The target is a cupin domain-containing protein from Bacteroidota, possibly a single domain of it: MKTLLISYAILASSLSGQLFAQHEHAATSSSPMKVSRTIILQQLLAEKGIDNREGQMLIVDYPPNSSSPAHRHPCPTFGYILEGEIESVFEGKTHVYKKGDSFYEFTNGLHSSARNTSSTVPAKLLVFFLAEPGKPTSVPEK

The starting binder is a nanobody, numbered sequentially along its chain: QVQLQESGGGLVQAGGSLRLSCAASGSNVSGKRMGWYRQAPGKQREFVAISQGDITKYAGSVKGRFTISRDNAKNTVYLQMNSLEPEDTAVYYCNVFLNSKLYWGQGTQVTVSA

Structure prediction before any mutation:
């Protein structure tokens, strides 16, 4: 099931207290600057033609300058950009997805890079996997 | 916060049976997605059986031998394990998906001797 334990180690960032430029843009809680994932729905499917699948929806948060390492999803993957922008390289093709964009990635395609190239604006995605029940939805490439 | 407590593990000879229990406290888990997973020494944790409402799914290696079931009055999920094989030796964990979080128990050891 879980190649990705939902780690809730997003910690508070610093709050500088001084308004003017030098502190106003500090990130702020001491949150980890790593991509985080929150599963918001897991549903076994028992409908005709899709009774061997499990739907998994998740929110993926990309803090500024963050990236995901190379990976594959062993399932059909659908995404939607909720906030910010993500640069994605899938099967050798680069796309920049913006708020309101959606995408599809076929099973086991190579996602060699996914990153938030903004130094200041977080990015947030809604991802849906049509997965095999109980199996991992992300497999590191190596 | 929900807490899960597994029990029922132990040592059993090949061909034997065990029944694992996972008692939930702190929240009602009736109908929720609950599963049994196992981790053998040196291996990654793997799916064994999952239940959600009336739907169940099993890993191929245990289908026909293991049965997941529930007692909603006791807020408990079970794993009946029959025809046990040495390859079933592992720590068995239960989990539940509740309120957008996946909660795990601490595990119970199952050891199947030849």
């Amino acid at each position: 099931m879980k190649t990705l334990l939902i780690s809730y180690a997003i910690l508070a960032s610093s709050l500088s207290g001084q308004l003017f430029a030098q502190h106003e843009h500090a990130a702020t809680s001491s949150s980890p600057m790593k991509v985080s994932r929150t599963i918001i729905l897991q549903q076994l499917l028992a409908e005709k033609g899709i009774d061997n699948r499990e739907g998994q929806m998740l929110i993926v948060d990309y803090p500024p300058n963050s990236s995901s390492p190379a990976h594959r999803h062993p399932c059909p993957t659908f995404g939607y950009i909720l906030e910010g922008e993500i640069e994605s390289v899938f099967e050798g093709k680069t796309h920049v997805y913006k708020k309101g964009d959606s995408f599809y990635e076929f099973t086991n395609g190579l996602h060699s890079s996914a990153r938030n190239t903004s130094s200041t604006v977080p990015a947030k995605l809604l991802v849906f996997f049509l997965a095999e029940p109980g199996k991992p939805t992300s497999v590191p490439e190596k | 916060q929900v807490q899960l407590q597994e029990s029922g593990g132990g040592l059993v000879q090949a061909g034997g049976s065990l029944r694992l229990s996972c008692a939930a406290s702190g929240s009602n888990v009736s109908g929720k997605r609950m599963g049994w997973y196992r981790q053998a020494p040196g291996k990654q944790r793997e799916f064994v059986a999952i239940s959600q409402g009336d739907i169940t799914k099993y890993a191929g290696s245990v289908k026909g031998r293991f049965t997941i079931s529930r007692d909603n009055a006791k807020n408990t999920v079970y794993l009946q394990m029959n025809s046990l094989e040495p390859e079933d030796t592992a720590v068995y964990y239960c989990n539940v998906f509740l309120n957008s979080k996946l909660y795990w128990g601490q595990g119970t050891q199952v050891t199947v001797s030849a």

All structures and all shifts in binding described here come from computation, not from measurement.

What happens when the binder's CDR2 takes the change Lys57Glu? Computed binding goes down. Lys57 lies against the target's Leu44 and Pro133 and donates a hydrogen bond to the backbone of the target's Asp51. With glutamate, the model cannot place the binder reliably. Glutamate is shorter and cannot donate that bond, and its negative charge may be unwelcome near an aspartate. Lys57 stays.

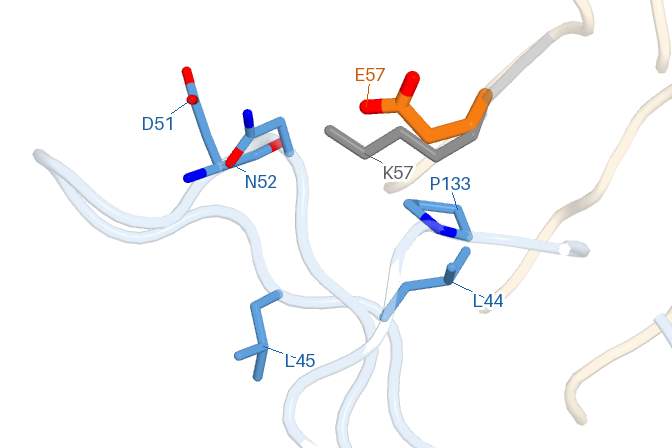
Lys57Glu is laid onto the earlier pose near the target's Leu44, Asp51 and Pro133, with the old side chain gray, the new one orange and target residues blue. In every panel, a dashed line is a polar contact in that particular model; the discussion ignores those that don't recur across predictions.

How does Phe97Tyr, in CDR3, compare with the starting design? This candidate ranks worse. Phe97 rests on the target strand formed by Ile39, Ile40, Leu41 and Gln42, and the tyrosine version has no dependable pose. The only addition is a hydroxyl, which may lack room or a hydrogen-bond partner on this mostly nonpolar stretch. The binder keeps Phe97.

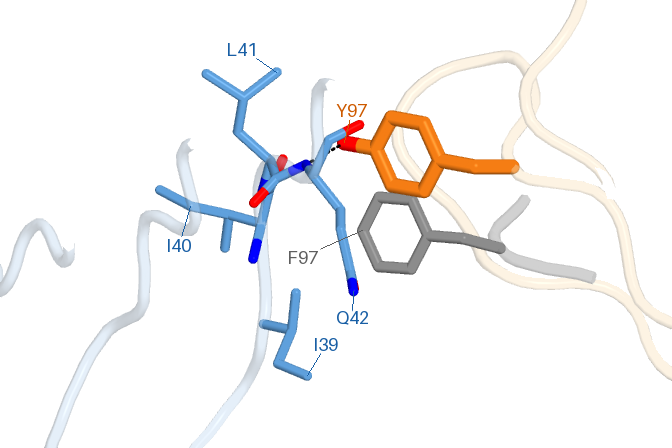
Phe97Tyr is shown with the target's Ile39, Ile40, Leu41 and Gln42.

What does Arg33Gly do in CDR1? It is predicted to be harmful. Arg33 leans on the target's Gln42 and forms a salt bridge with its Glu54. Glycine has no side chain for either job, which probably explains why the model no longer settles on a pose. The starting design remains the best design so far.

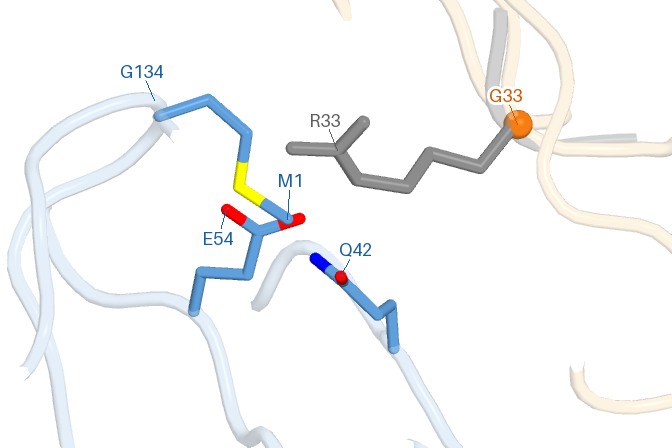
Arg33Gly is overlaid on the earlier pose, with the target's Gln42, Glu54 and Gly134.

What is the effect of Ile50Ala in CDR2? The candidate is more likely to bind, by the model. Ile50 touches the target's Leu44 and Pro133, whereas alanine reaches only Leu44. The binder shifts, and its framework residue Tyr37 now meets the target's Gly134. Its Lys57 also switches backbone hydrogen-bond partners on the target, from Asp51 to Leu45. Trimming the bulky side chain seems to let the neighbors settle better, at the price of a direct contact. Ala50 is carried forward.

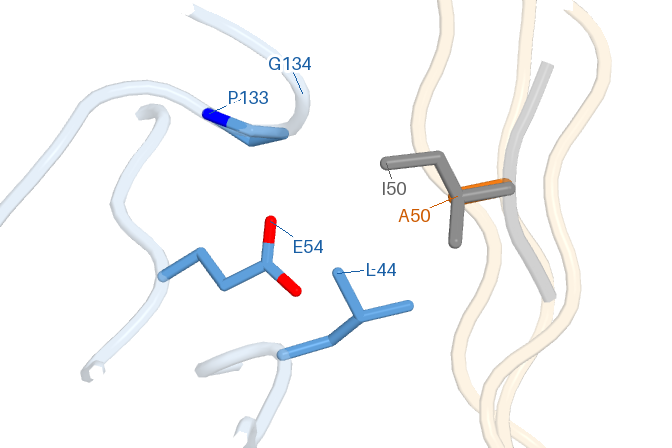
Ile50Ala appears with the target's Leu44, Glu54, Pro133 and Gly134.

How does the Ala50 design respond to Phe97Asp? Computed binding drops sharply. The ring that covers the target from Ile39 to Gln42 gives way to a short, charged side chain, and no trustworthy pose emerges. Burying a carboxylate against isoleucine and leucine is costly. Together with the tyrosine result, this suggests that the site favors a wholly nonpolar side chain. The change is dropped.

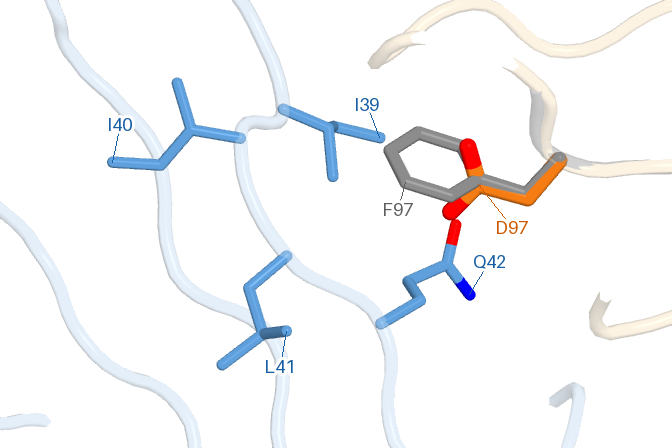
Phe97Asp is placed on the earlier pose beside the target's Ile39, Ile40, Leu41 and Gln42.

What comes of Ser51Val in the binder's CDR2? It is predicted to be harmless, with no clear gain. Serine only grazes the target's Leu44, and valine does the same, although the pose moves. A more hydrophobic side chain probably has little to offer so far from close contact. The best design so far keeps Ser51.

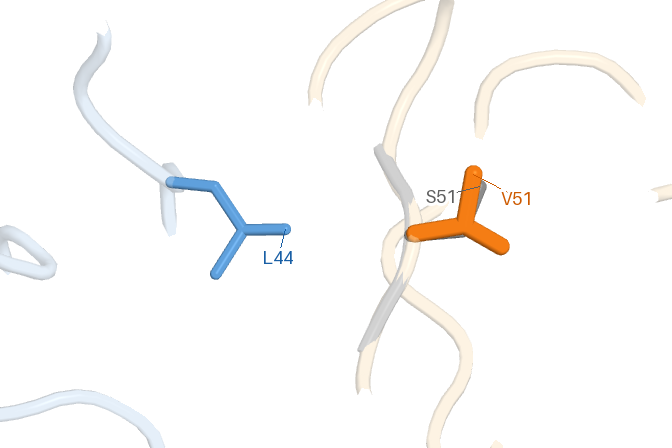
Ser51Val is shown by the target's Leu44, with the old binder laid onto the new pose.

What if CDR3 takes Leu98Phe and Leu102Phe together? The pair is computed to be favorable. Binder position 98 has no lasting contact with the target as either residue. At position 102, leucine just brushes the target's Gln42, while phenylalanine lies against both Gln42 and Ile39 in a shifted pose. The broader ring plausibly covers more of this strand. Neither change is tried alone, however, so an indirect contribution from Phe98 remains possible. Both are kept.

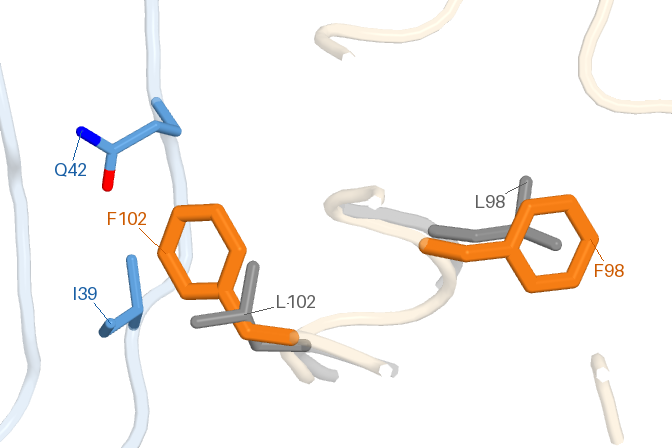
Leu98Phe and Leu102Phe are drawn with the target's Ile39 and Gln42.

Where does Arg33Met leave this design? It is less likely to bind, by the model. Methionine keeps the contact with the target's Gln42 and adds Gln43 and Leu44, but it cannot form the salt bridge to Glu54. The pose also moves, and the binder's Phe102 loses touch with the target's Ile39. The added packing apparently does not repay these losses, and Arg33 stays.

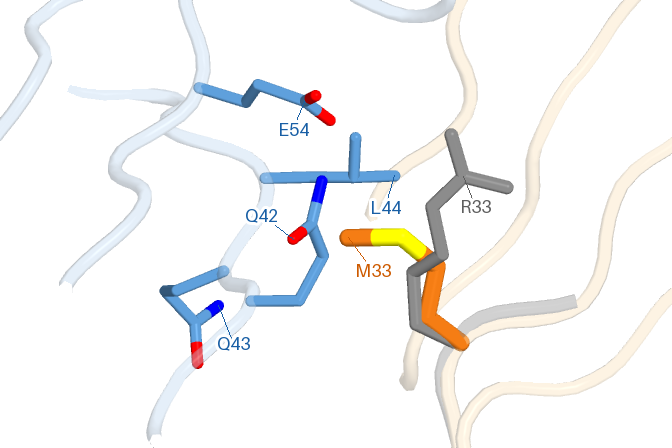
Arg33Met is seen with the target's Gln42, Gln43, Leu44 and Glu54, the old binder laid onto the new pose.

How do Ser51Met and Ile55Met fare as a pair in CDR2? They rank worse than the best design so far. The binder's Met51, like serine, hardly reaches the target's Leu44. Met55 retains isoleucine's contacts with the target's Leu44 and Ala46 and adds Leu45, so the contacts do not explain the decline. Methionine's flexibility could carry a cost, but the effect cannot be assigned to either position. Neither change is adopted.

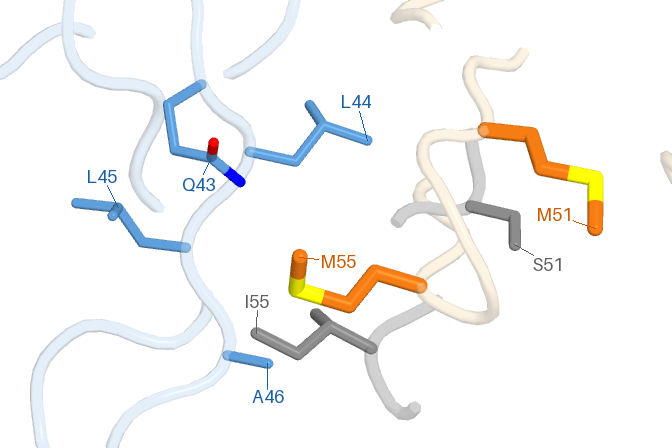
Ser51Met and Ile55Met are shown along the target's Gln43, Leu44, Leu45 and Ala46.

What about Ser51Tyr combined with Gln52Lys? The combination is computed to be highly unfavorable. The binder's Ser51 is peripheral, but Gln52 hydrogen-bonds to the target backbone at Gln42 and Leu44 while resting against Gln43 and Leu44. After the changes, the binder's placement is uncertain. A glutamine amide can both donate and accept hydrogen bonds, whereas lysine's amine only donates. That could account for the loss, as could crowding by the large tyrosine. Both original residues remain.

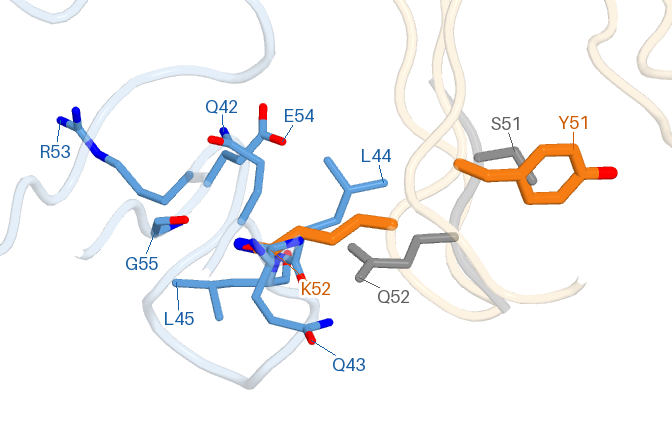
Ser51Tyr and Gln52Lys are laid onto the earlier pose, with target residues including Gln42, Gln43, Leu44 and Glu54.

What follows from making Arg33His and Ile55Asn at once? Computed binding falls a long way. His33 touches the target's Gln42 and Leu44, but has a hydrogen bond to Glu54 where arginine has a salt bridge. Asn55 still meets the target's Leu44 and loses Ala46. A mostly uncharged histidine and a polar residue on a nonpolar patch may each contribute, in shares this candidate cannot separate. The pair is set aside.

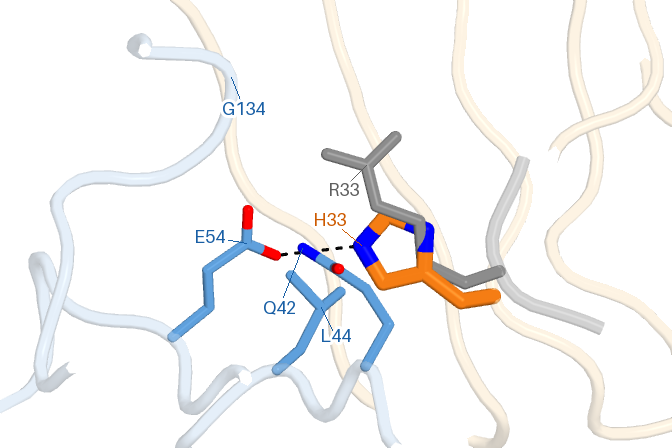
Arg33His is drawn with the target's Gln42, Leu44, Glu54 and Gly134.

How does Ser100Tyr in CDR3 turn out? It is predicted to be helpful. Serine forms a hydrogen bond with the backbone of the target's Ile39, and tyrosine gives this up to lie against the target's Ile40. Covering a hydrophobic side chain with a ring seems to be worth more here than a small polar contact that water could also supply. Tyr100 joins Ala50, Phe98 and Phe102 in the best design so far.

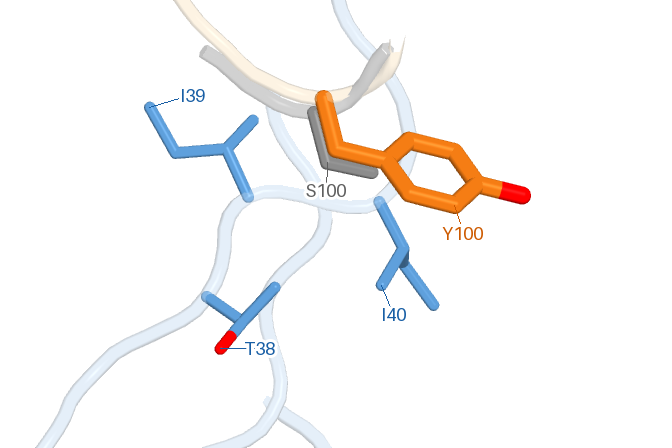
Ser100Tyr is shown beside the target's Thr38, Ile39 and Ile40.

What does Gln52Ile do to this design? The candidate is much less likely to bind, by the model. In the current pose, Gln52 hydrogen-bonds to the target's Gln43 as well as to the backbone of Gln42 and Leu44. Isoleucine's side chain can make no such bonds, and the model finds no convincing arrangement. Because this change comes alone, it points to glutamine as an anchor, probably through its amide. Gln52 is retained.

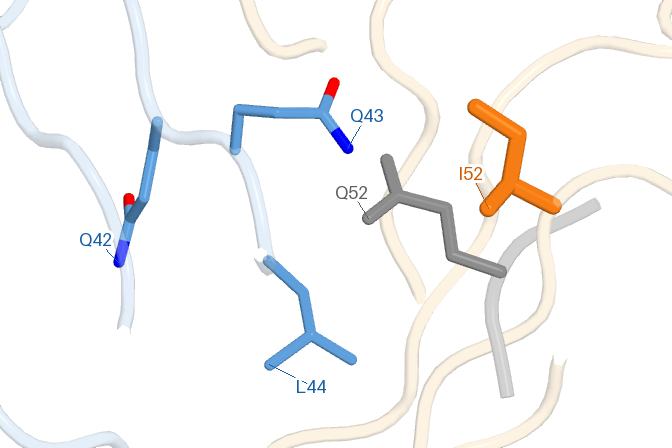
Gln52Ile appears with the target's Gln42, Gln43 and Leu44.

What is the result of Ile55Gln? It ranks worse. Like isoleucine, glutamine lies against the target's Leu44 and Ala46, and it even adds hydrogen bonds to the backbone of both. The contacts alone therefore do not account for the result. Since the candidates carrying methionine or asparagine here also decline, albeit with other changes, the site may prefer a compact, branched, nonpolar shape. Ile55 stays.

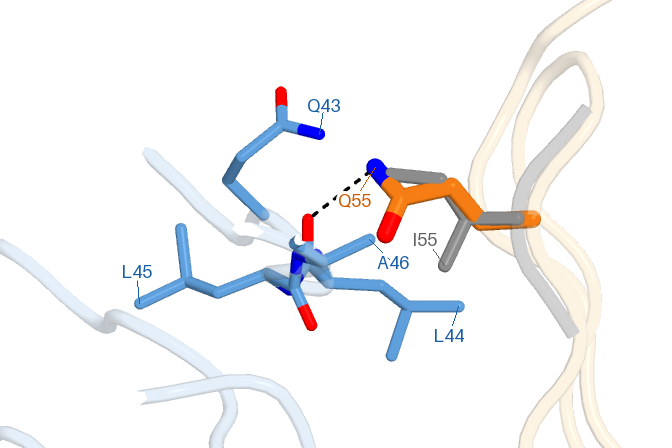
Ile55Gln is drawn along the target's Gln43, Leu44, Leu45 and Ala46.

How does the binder handle Arg33Lys together with Phe102Leu? The pair is predicted to be very harmful. Arg33 pairs with the target's Glu54 and Phe102 covers its Ile39 and Gln42, but the altered binder has no reliable pose. Lysine keeps the positive charge without arginine's reach and flat, forked tip, and leucine reverses part of an earlier gain. Either or both could be responsible, and neither is kept.

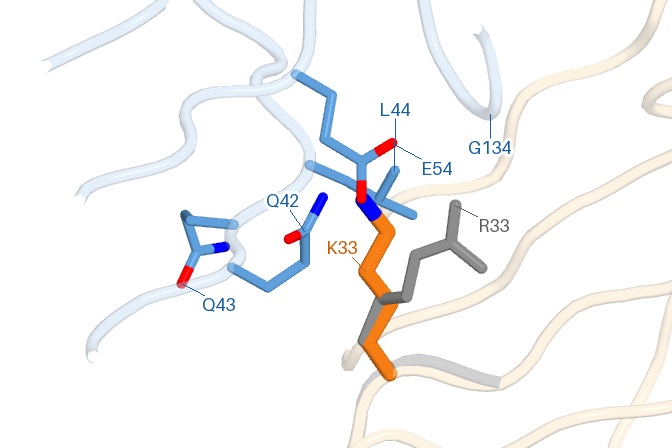
Arg33Lys is overlaid on the earlier pose, with the target's Gln42, Gln43, Leu44, Glu54 and Gly134.

The best design overall carries Ile50Ala, Leu98Phe, Ser100Tyr and Leu102Phe. It ranks far better than the start, and the model is moderately confident of its interface.

Its sequence is: QVQLQESGGGLVQAGGSLRLSCAASGSNVSGKRMGWYRQAPGKQREFVAASQGDITKYAGSVKGRFTISRDNAKNTVYLQMNSLEPEDTAVYYCNVFFNYKFYWGQGTQVTVSA

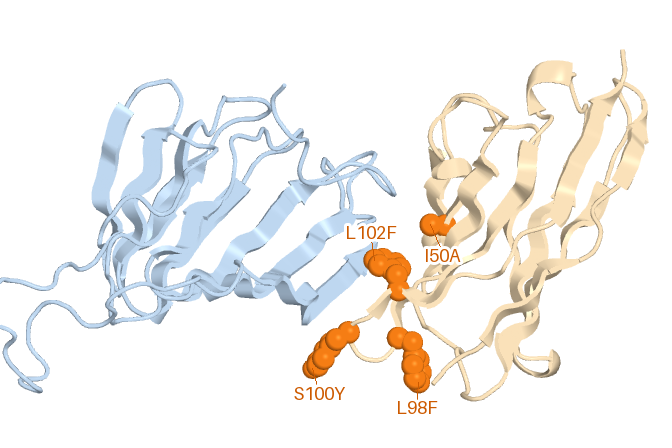
The whole final complex is shown with the target pale blue, the binder pale orange and the side chains that differ from the start as orange spheres.

The predictions favor a binder that follows the target from Ile39 to Ala46, with nonpolar cover and a few well-placed polar groups. In CDR3, they favor rings over the target's Ile39 to Gln42: phenylalanine at 97, tyrosine at 100 and phenylalanine at 102, the last supported only in combination with Phe98. The binder's Gln52 supplies an amide for the target backbone, Arg33 a salt bridge to Glu54, and Lys57 a hydrogen bond to the backbone of Leu45. Around the target's Leu44, a small alanine at 50 and a branched isoleucine at 55 are preferred, while the framework's Tyr37 and Phe47 cover the loop at Pro133 and Gly134.

The same predictions argue against polar groups at binder position 97, a negative charge at 57, restoring isoleucine at 50, and replacing Arg33, Gln52 or Ile55. Position 51 shows no computed gain from any residue tried. Extra contacts are no guarantee either, as Met33 and Gln55 both add some while computed binding goes down.